Fitting an antibody to a DUF4174 protein

How does an antibody hold a surface where oily side chains lie among charged and polar ones? It must cover the nonpolar patches while finding partners for any polar groups it takes out of water. That is the problem at this site of helices, loops and a short stretch of strand on a DUF4174 domain-containing protein from Skermanella. All structures and binding effects here are computed, and only experiments could confirm them.

Target sequence: MVSLEVYRGKNRVLLVFGPSPEDPRVQHQLTSAADNRDDLADRDLIVRALPAGDPESAGFRERHGVPADGFTVILIGKDGTEKLRRSEPILAEELFSTIDSMPMRQDEMKRGG

Starting antibody Fv: VH: QVQLVQSGAEVKKPGSSVKVSCKASGGSISKLKLSWVRQAPGQGLEWMGWIFPFIGFTNYAQKFQGRVIITADESSNTAYMELNSLKSEDTAVYYCAKGFPEYDEKRGYYKFFGFDIWGQGTMVTVSS VL: DIVLTQTPLSLPVSLGDQASISCRSSQSLVDSDGDDYLHWYLQKPGQSPKLLIYKASERFSGVPDRFSGSGSGTDFTLKISRVEAEDLGVYFCSQDTVNAPYTFGAGTKLELK

Modelled complex:
């Protein structure tokens, strides 16, 4: 299934692409997510690892215009649109500040959540 | 200092399965990239796969795909390697081995280079 | 699979000799950052392998400076400047590049004449 519709209105999604699970950039991005799991949950952020060899990887790459090789990370908002794209891992601080600047996120924080 | 201690020797019949344990101390098994490597008597070393629980991945050598299952149990701080459908060719010493992380100053993240800590090995003998 | 070819397979020495062991890879082991994923181990009888050299030339912690590694890409050498009794055993090279299963050389037995 090559669709993010299930997340629409519910979750932000971080798509993590790389040439394999061995790729140090993929491993770093996922380690950073694991280290910051509570902060991710507070922002309703789901992480989807899509290294080459994952059955859905090719379809997601095509849909999001991701090169076949190398590392790419993409932040998708709750509205389903792309908010950030990098060819190297995103620092947790940058990721969270990007999310926290969004109007929907600012509304969430005003409501306590 | 991480240490890896493996379960004892086993004698198995062809067609059966074996499950070897690797208990970590001095650190959490969840944060380790842990490989299984075997060595048949008088022969070289053969990598079977790794588990990296912190990132939620396992990676198996193609030769063992479908026969090997590598798992980790965080509560007991123990990893396991299960090898199914045993043959006499599977007679070997089985090692668990920790990947060696080195910080890359230029990139700002860790890379893995070889295995810095090994378990003592577990002899598995497959005979009828 | 990446094949590592070690030469010689047996290396008889006298204590105090210089020893030199070659490892050749069927494919380049260097990544885009210039790091060689080629490592050297010593295995003594009845023991687990012990890491000596990683990234072709970096001595692992606690390894005496009489051990040195050199080479890059496909052609690598381990040297022991003055062999001691504790250096006897089987030496393996290994590779752990991201795009292939990890492999080991067949080993070189360093033994007394």

Binder residues carry HC for the heavy chain or LC for the light chain, and residues without either label belong to the target. Numbering runs sequentially along each chain and follows no antibody scheme.

The first candidate changes HC Phe52 to Tyr and HC Tyr109 to Lys. The predicted outcome is a steep decline in binding from the starting design. Originally HC Phe52 rests against Gln27, while HC Tyr109 covers Pro24, Arg25 and His28. The candidate cannot be placed reliably on the target, so its contacts are unknown. Lysine may be a poor substitute for a broad ring, but the added hydroxyl could also be responsible.

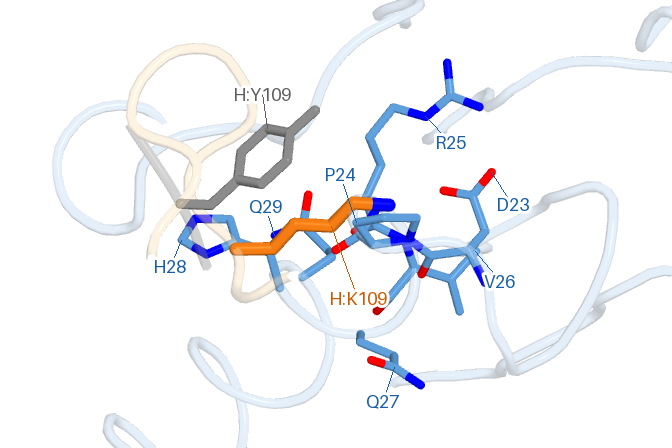
HC Tyr109 to Lys is overlaid on the earlier pose near Pro24, Arg25 and His28, with the old side chain gray, the new one orange and target residues blue. The close-ups each come from a single predicted structure, whose polar contacts are dashed; the discussion ignores those that don't recur across predictions.

With HC Lys33 to Asp and HC Ile55 to Met, predicted binding goes down sharply. HC Lys33 forms a salt bridge with Glu22 in the starting design, and HC Ile55 lies against Gln27 and Leu30. No dependable complex emerges after the change. Repulsion between aspartate and Glu22 is a plausible cause, though it cannot be separated from the effect of the longer methionine.

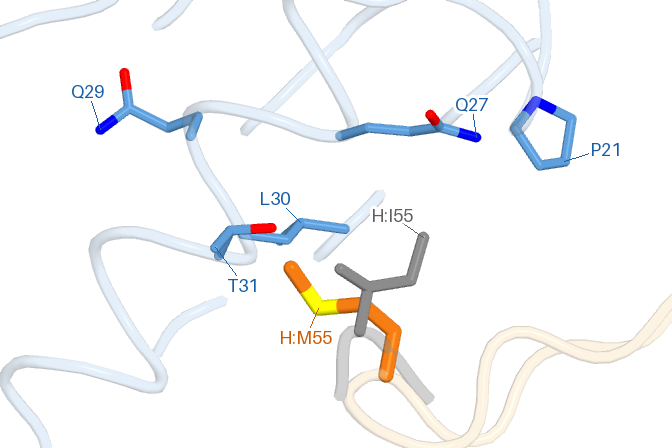
HC Ile55 to Met is overlaid on the earlier pose beside Gln27 and Leu30.

For the candidate with HC Phe52 to Thr and HC Tyr109 to Glu, we'd expect much weaker binding than for the running best, still the starting design. Its placement is uncertain. The rings that cover Gln27 and the patch around Pro24 are both gone, and an acid near Arg25 apparently cannot compensate.

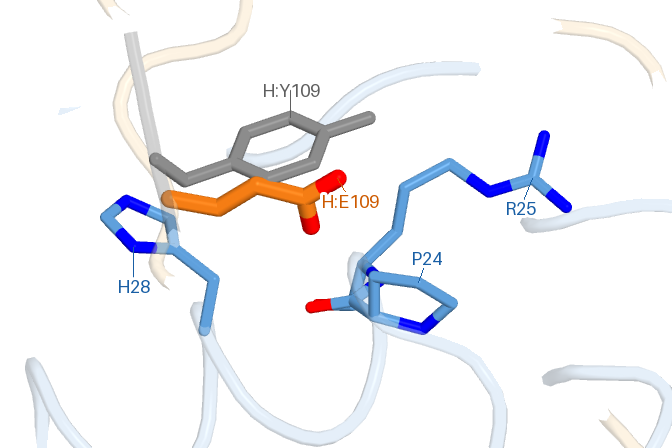
HC Tyr109 to Glu is overlaid on the earlier pose beside Pro24, Arg25 and His28.

Once HC Glu102 is changed to Asp, the binder is predicted to grip more tightly, and this candidate becomes the running best. The substitution, in CDR-H3, keeps the charge and shortens the side chain by one carbon. Neither residue touches the target consistently, so the contacts do not explain the gain.

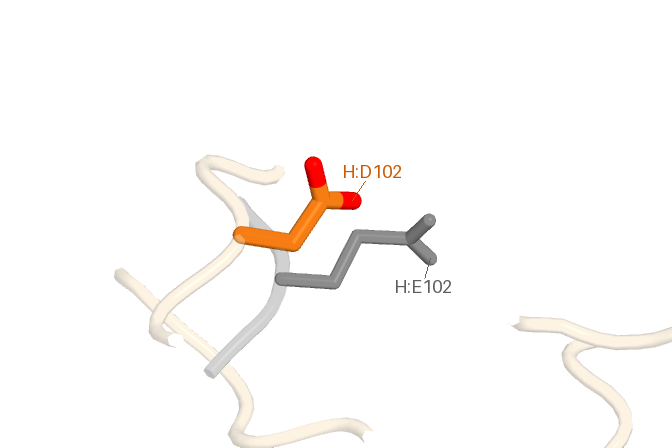
HC Glu102 to Asp is shown with no target residue close enough to draw.

Next, HC Tyr109 is changed to Arg. The computed outcome is a large decline in binding. In the running best this CDR-H3 tyrosine meets Pro24, Arg25, His28 and Pro89, whereas the arginine version has no trustworthy arrangement. Aromatic faces pack well against proline, and every charged replacement tried here accompanies a loss, which suggests that the patch prefers a neutral ring.

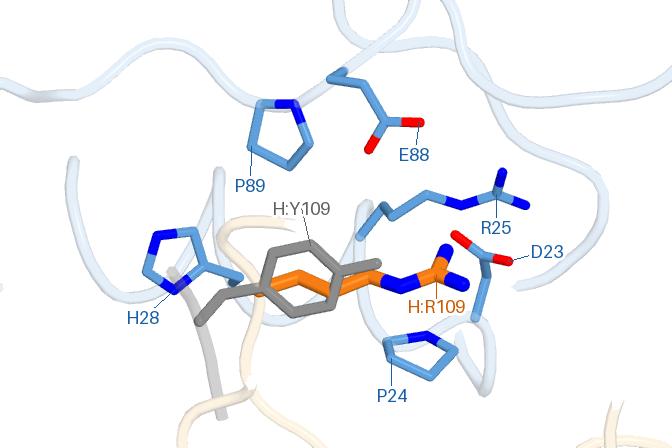
HC Tyr109 to Arg is overlaid on the earlier pose near Pro24, Arg25, His28 and Pro89.

With HC Lys31 to Tyr, modelled binding falls a long way. This CDR-H1 lysine pairs with Asp35 in the running best. Tyrosine cannot supply the positive charge, which may explain the loss, although its own position is unresolved.

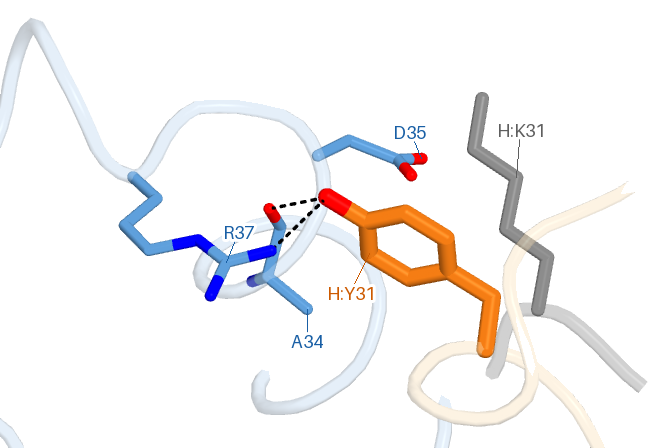
HC Lys31 to Tyr appears with Ala34, Asp35 and Arg37.

For HC Tyr110 to Lys together with HC Phe112 to Tyr, we'd expect stronger binding than the running best's, and both are carried forward. Before the change, HC Tyr110 only grazes Pro24 and His28, and HC Phe112 brushes Gln27. Now HC Lys110 makes a backbone hydrogen bond to His28, lies along Thr31 and forms a salt bridge with Asp35, while HC Tyr112 leans on Thr31. CDR-H3 seems better seated against the helix, though neither substitution can take sole credit.

Other contacts shift too. HC Lys33 trades its Glu22 salt bridge for a hydrogen bond to Gln27, HC Ser30 reaches Arg37, and HC Phe52 reaches Leu30. Meanwhile HC Phe54 leaves Thr31 and HC Ile55 leaves Gln27.

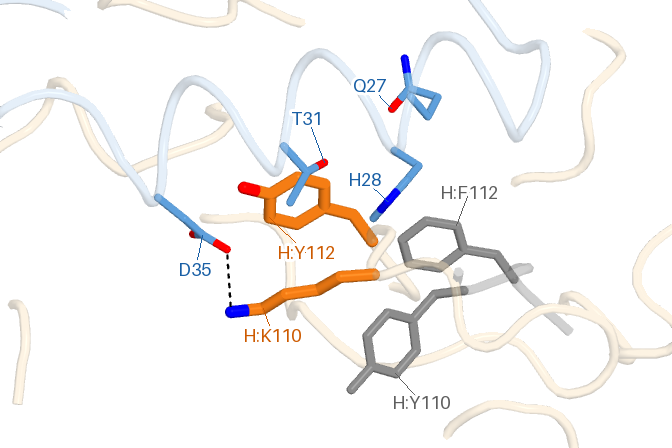
HC Tyr110 to Lys and HC Phe112 to Tyr appear with Gln27, His28, Thr31 and Asp35.

Once HC Phe52 to Leu and HC Asn59 to Pro are introduced, the binder is expected to hold far more loosely than the running best. In CDR-H2, HC Phe52 covers Gln27 and Leu30, while HC Asn59 touches Pro21 and hydrogen bonds to Glu22. The new contacts cannot be assigned, but leucine lacks a flat face, and proline removes the side-chain amide and may distort the backbone.

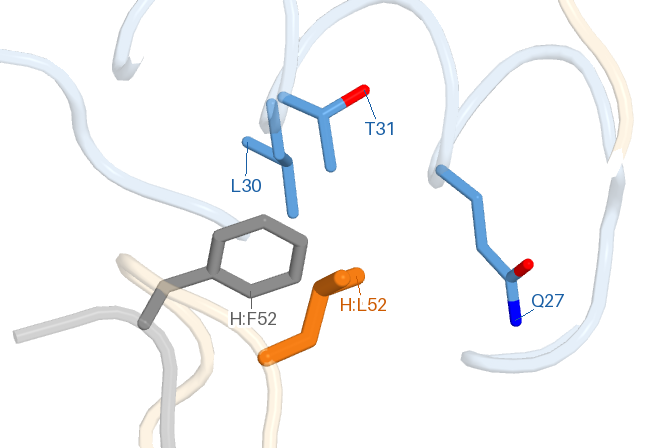
HC Phe52 to Leu appears with Gln27, Leu30 and Thr31.

Another candidate changes HC Phe54 to Tyr and HC Ile55 to Thr. The predicted result is a severe drop in binding. HC Phe54 nestles against Ala33, Arg37 and Leu40, and HC Ile55 against Leu30 and Val47. Both substitutions would bring hydroxyls to this largely nonpolar surface, where shedding their water is probably costly. Without a reliable structure for the candidate, that remains an inference.

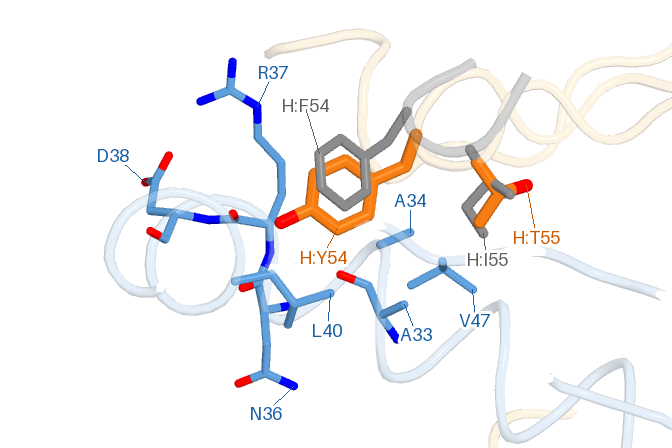
HC Phe54 to Tyr and HC Ile55 to Thr are overlaid on the earlier pose near Ala33, Arg37, Leu40 and Val47.

With HC Pro101 to Leu and HC Gly108 to Lys, predicted binding goes up, and both join the running best. Neither original CDR-H3 residue has a lasting target contact. HC Leu101 now meets Thr31, whose methyl group suits a nonpolar neighbour, while HC Lys108 finds no steady partner. The added packing may help, but replacing proline and glycine could also reshape the loop.

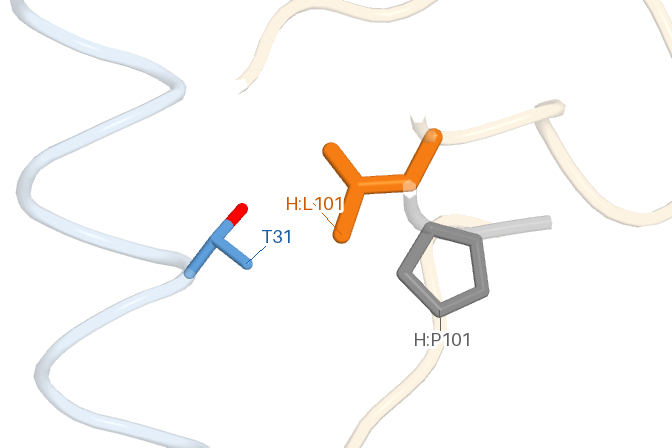
HC Pro101 to Leu appears beside Thr31.

For LC Tyr102 to Ser, we'd expect binding on par with the running best's, and the substitution is not kept. The CDR-L3 tyrosine touches Glu22 and hydrogen bonds to it, and the short serine loses both interactions. Perhaps this costs little because HC Trp50 and HC Asn59 also offer Glu22 hydrogen bonds.

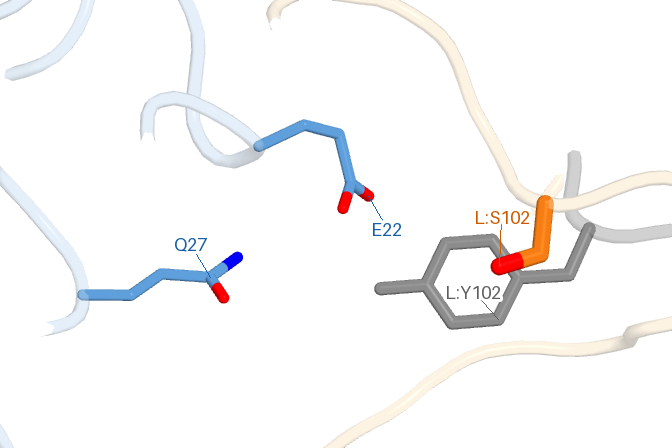
LC Tyr102 to Ser appears with Glu22 and Gln27.

Once HC Phe57 to Leu and HC Tyr112 to Phe are made, the modelled grip is about as tight as before, so the running best stands. HC Leu57 keeps Leu30, Ala49 and Pro51 but loses Pro21. HC Tyr112 by now rests on Gln27 and hydrogen bonds to Thr31, and phenylalanine keeps only the Gln27 contact. The remaining packing seems sufficient, unless opposing effects cancel.

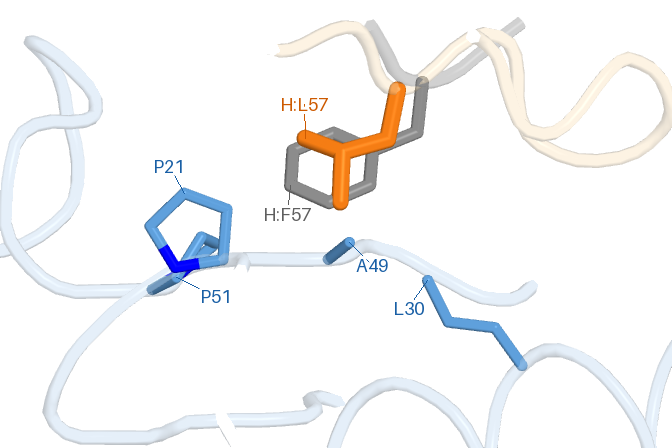
HC Phe57 to Leu appears with Pro21, Leu30, Ala49 and Pro51.

In CDR-H1, HC Ser30 is changed to Gln. The predicted outcome is essentially no change in binding, and serine stays. Glutamine still touches Arg37 but loses serine's hydrogen bond to it, suggesting that this bond adds little.

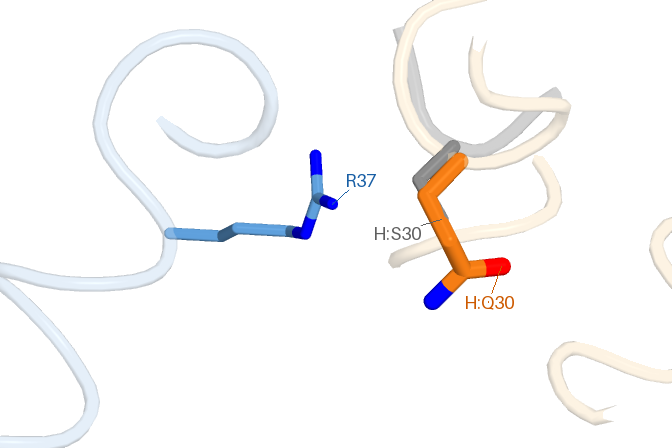
HC Ser30 to Gln appears beside Arg37.

With HC Trp50 to Lys, computed binding drops steeply. The CDR-H2 tryptophan lies against Pro21 and Glu22 and hydrogen bonds to the latter. Lysine could in principle pair with that acid, yet no convincing complex results. A flexible charged chain probably cannot replace a rigid ring that supplies both surface and a hydrogen bond.

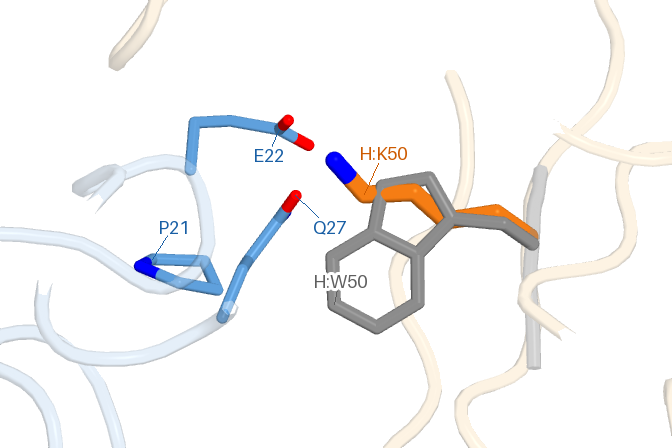
HC Trp50 to Lys is overlaid on the earlier pose near Pro21, Glu22 and Gln27.

For HC Lys110 to Tyr with LC Tyr37 to Arg, we'd expect binding to match the running best's roughly, and neither is kept. HC Lys110 at this stage retains only its backbone hydrogen bond to His28. Tyrosine preserves that bond, lies against His28, Thr31, Ser32 and Asp35, and hydrogen bonds to Asp35. In CDR-L1, arginine loses the faint contact of LC Tyr37 with Pro24. Elsewhere HC Lys108 reaches Leu91 and LC Asn99 hydrogen bonds to Ser20. More contacts, then, need not mean stronger predicted binding.

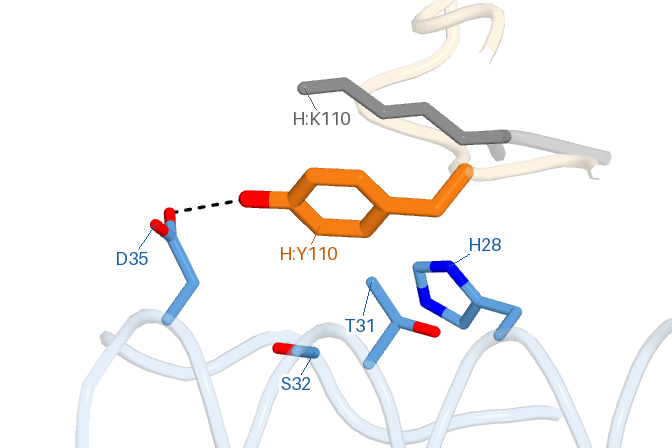
HC Lys110 to Tyr appears with His28, Thr31, Ser32 and Asp35.

The overall best design is predicted to bind far better than the start. Its substitutions all lie in CDR-H3: HC Pro101 to Leu, HC Glu102 to Asp, HC Gly108 to Lys, HC Tyr110 to Lys and HC Phe112 to Tyr.

Final sequence: VH: QVQLVQSGAEVKKPGSSVKVSCKASGGSISKLKLSWVRQAPGQGLEWMGWIFPFIGFTNYAQKFQGRVIITADESSNTAYMELNSLKSEDTAVYYCAKGFLDYDEKRKYKKYFGFDIWGQGTMVTVSS VL: DIVLTQTPLSLPVSLGDQASISCRSSQSLVDSDGDDYLHWYLQKPGQSPKLLIYKASERFSGVPDRFSGSGSGTDFTLKISRVEAEDLGVYFCSQDTVNAPYTFGAGTKLELK

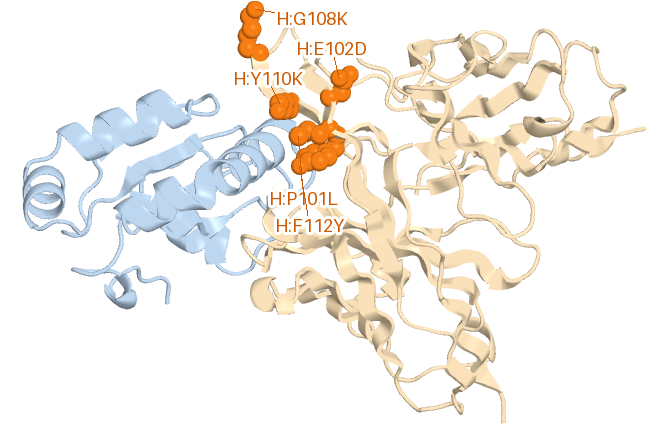
The final complex shows the target in pale blue and the binder in pale orange, with side chains that differ from the start as orange spheres.

The predictions most clearly favor two aromatic anchors: HC Trp50 over Pro21 and Glu22, and HC Tyr109 over Pro24, Arg25 and His28. Paired substitutions also support keeping nonpolar HC Phe52, HC Phe54 and HC Ile55 against the surface around Leu30, Leu40 and Val47. Lysine is favored at HC 31 and, less certainly, HC 33. CDR-H3 appears to do best close against the helix, with leucine at HC 101, aspartate at HC 102, a backbone hydrogen bond at HC 110 and a ring at HC 112.

There is modelled room for variation at HC 30, HC 57 and LC 102. What the predictions discourage is swapping the aromatic anchors for charged side chains, making the nonpolar part of CDR-H2 more polar, or removing the positive charges of CDR-H1.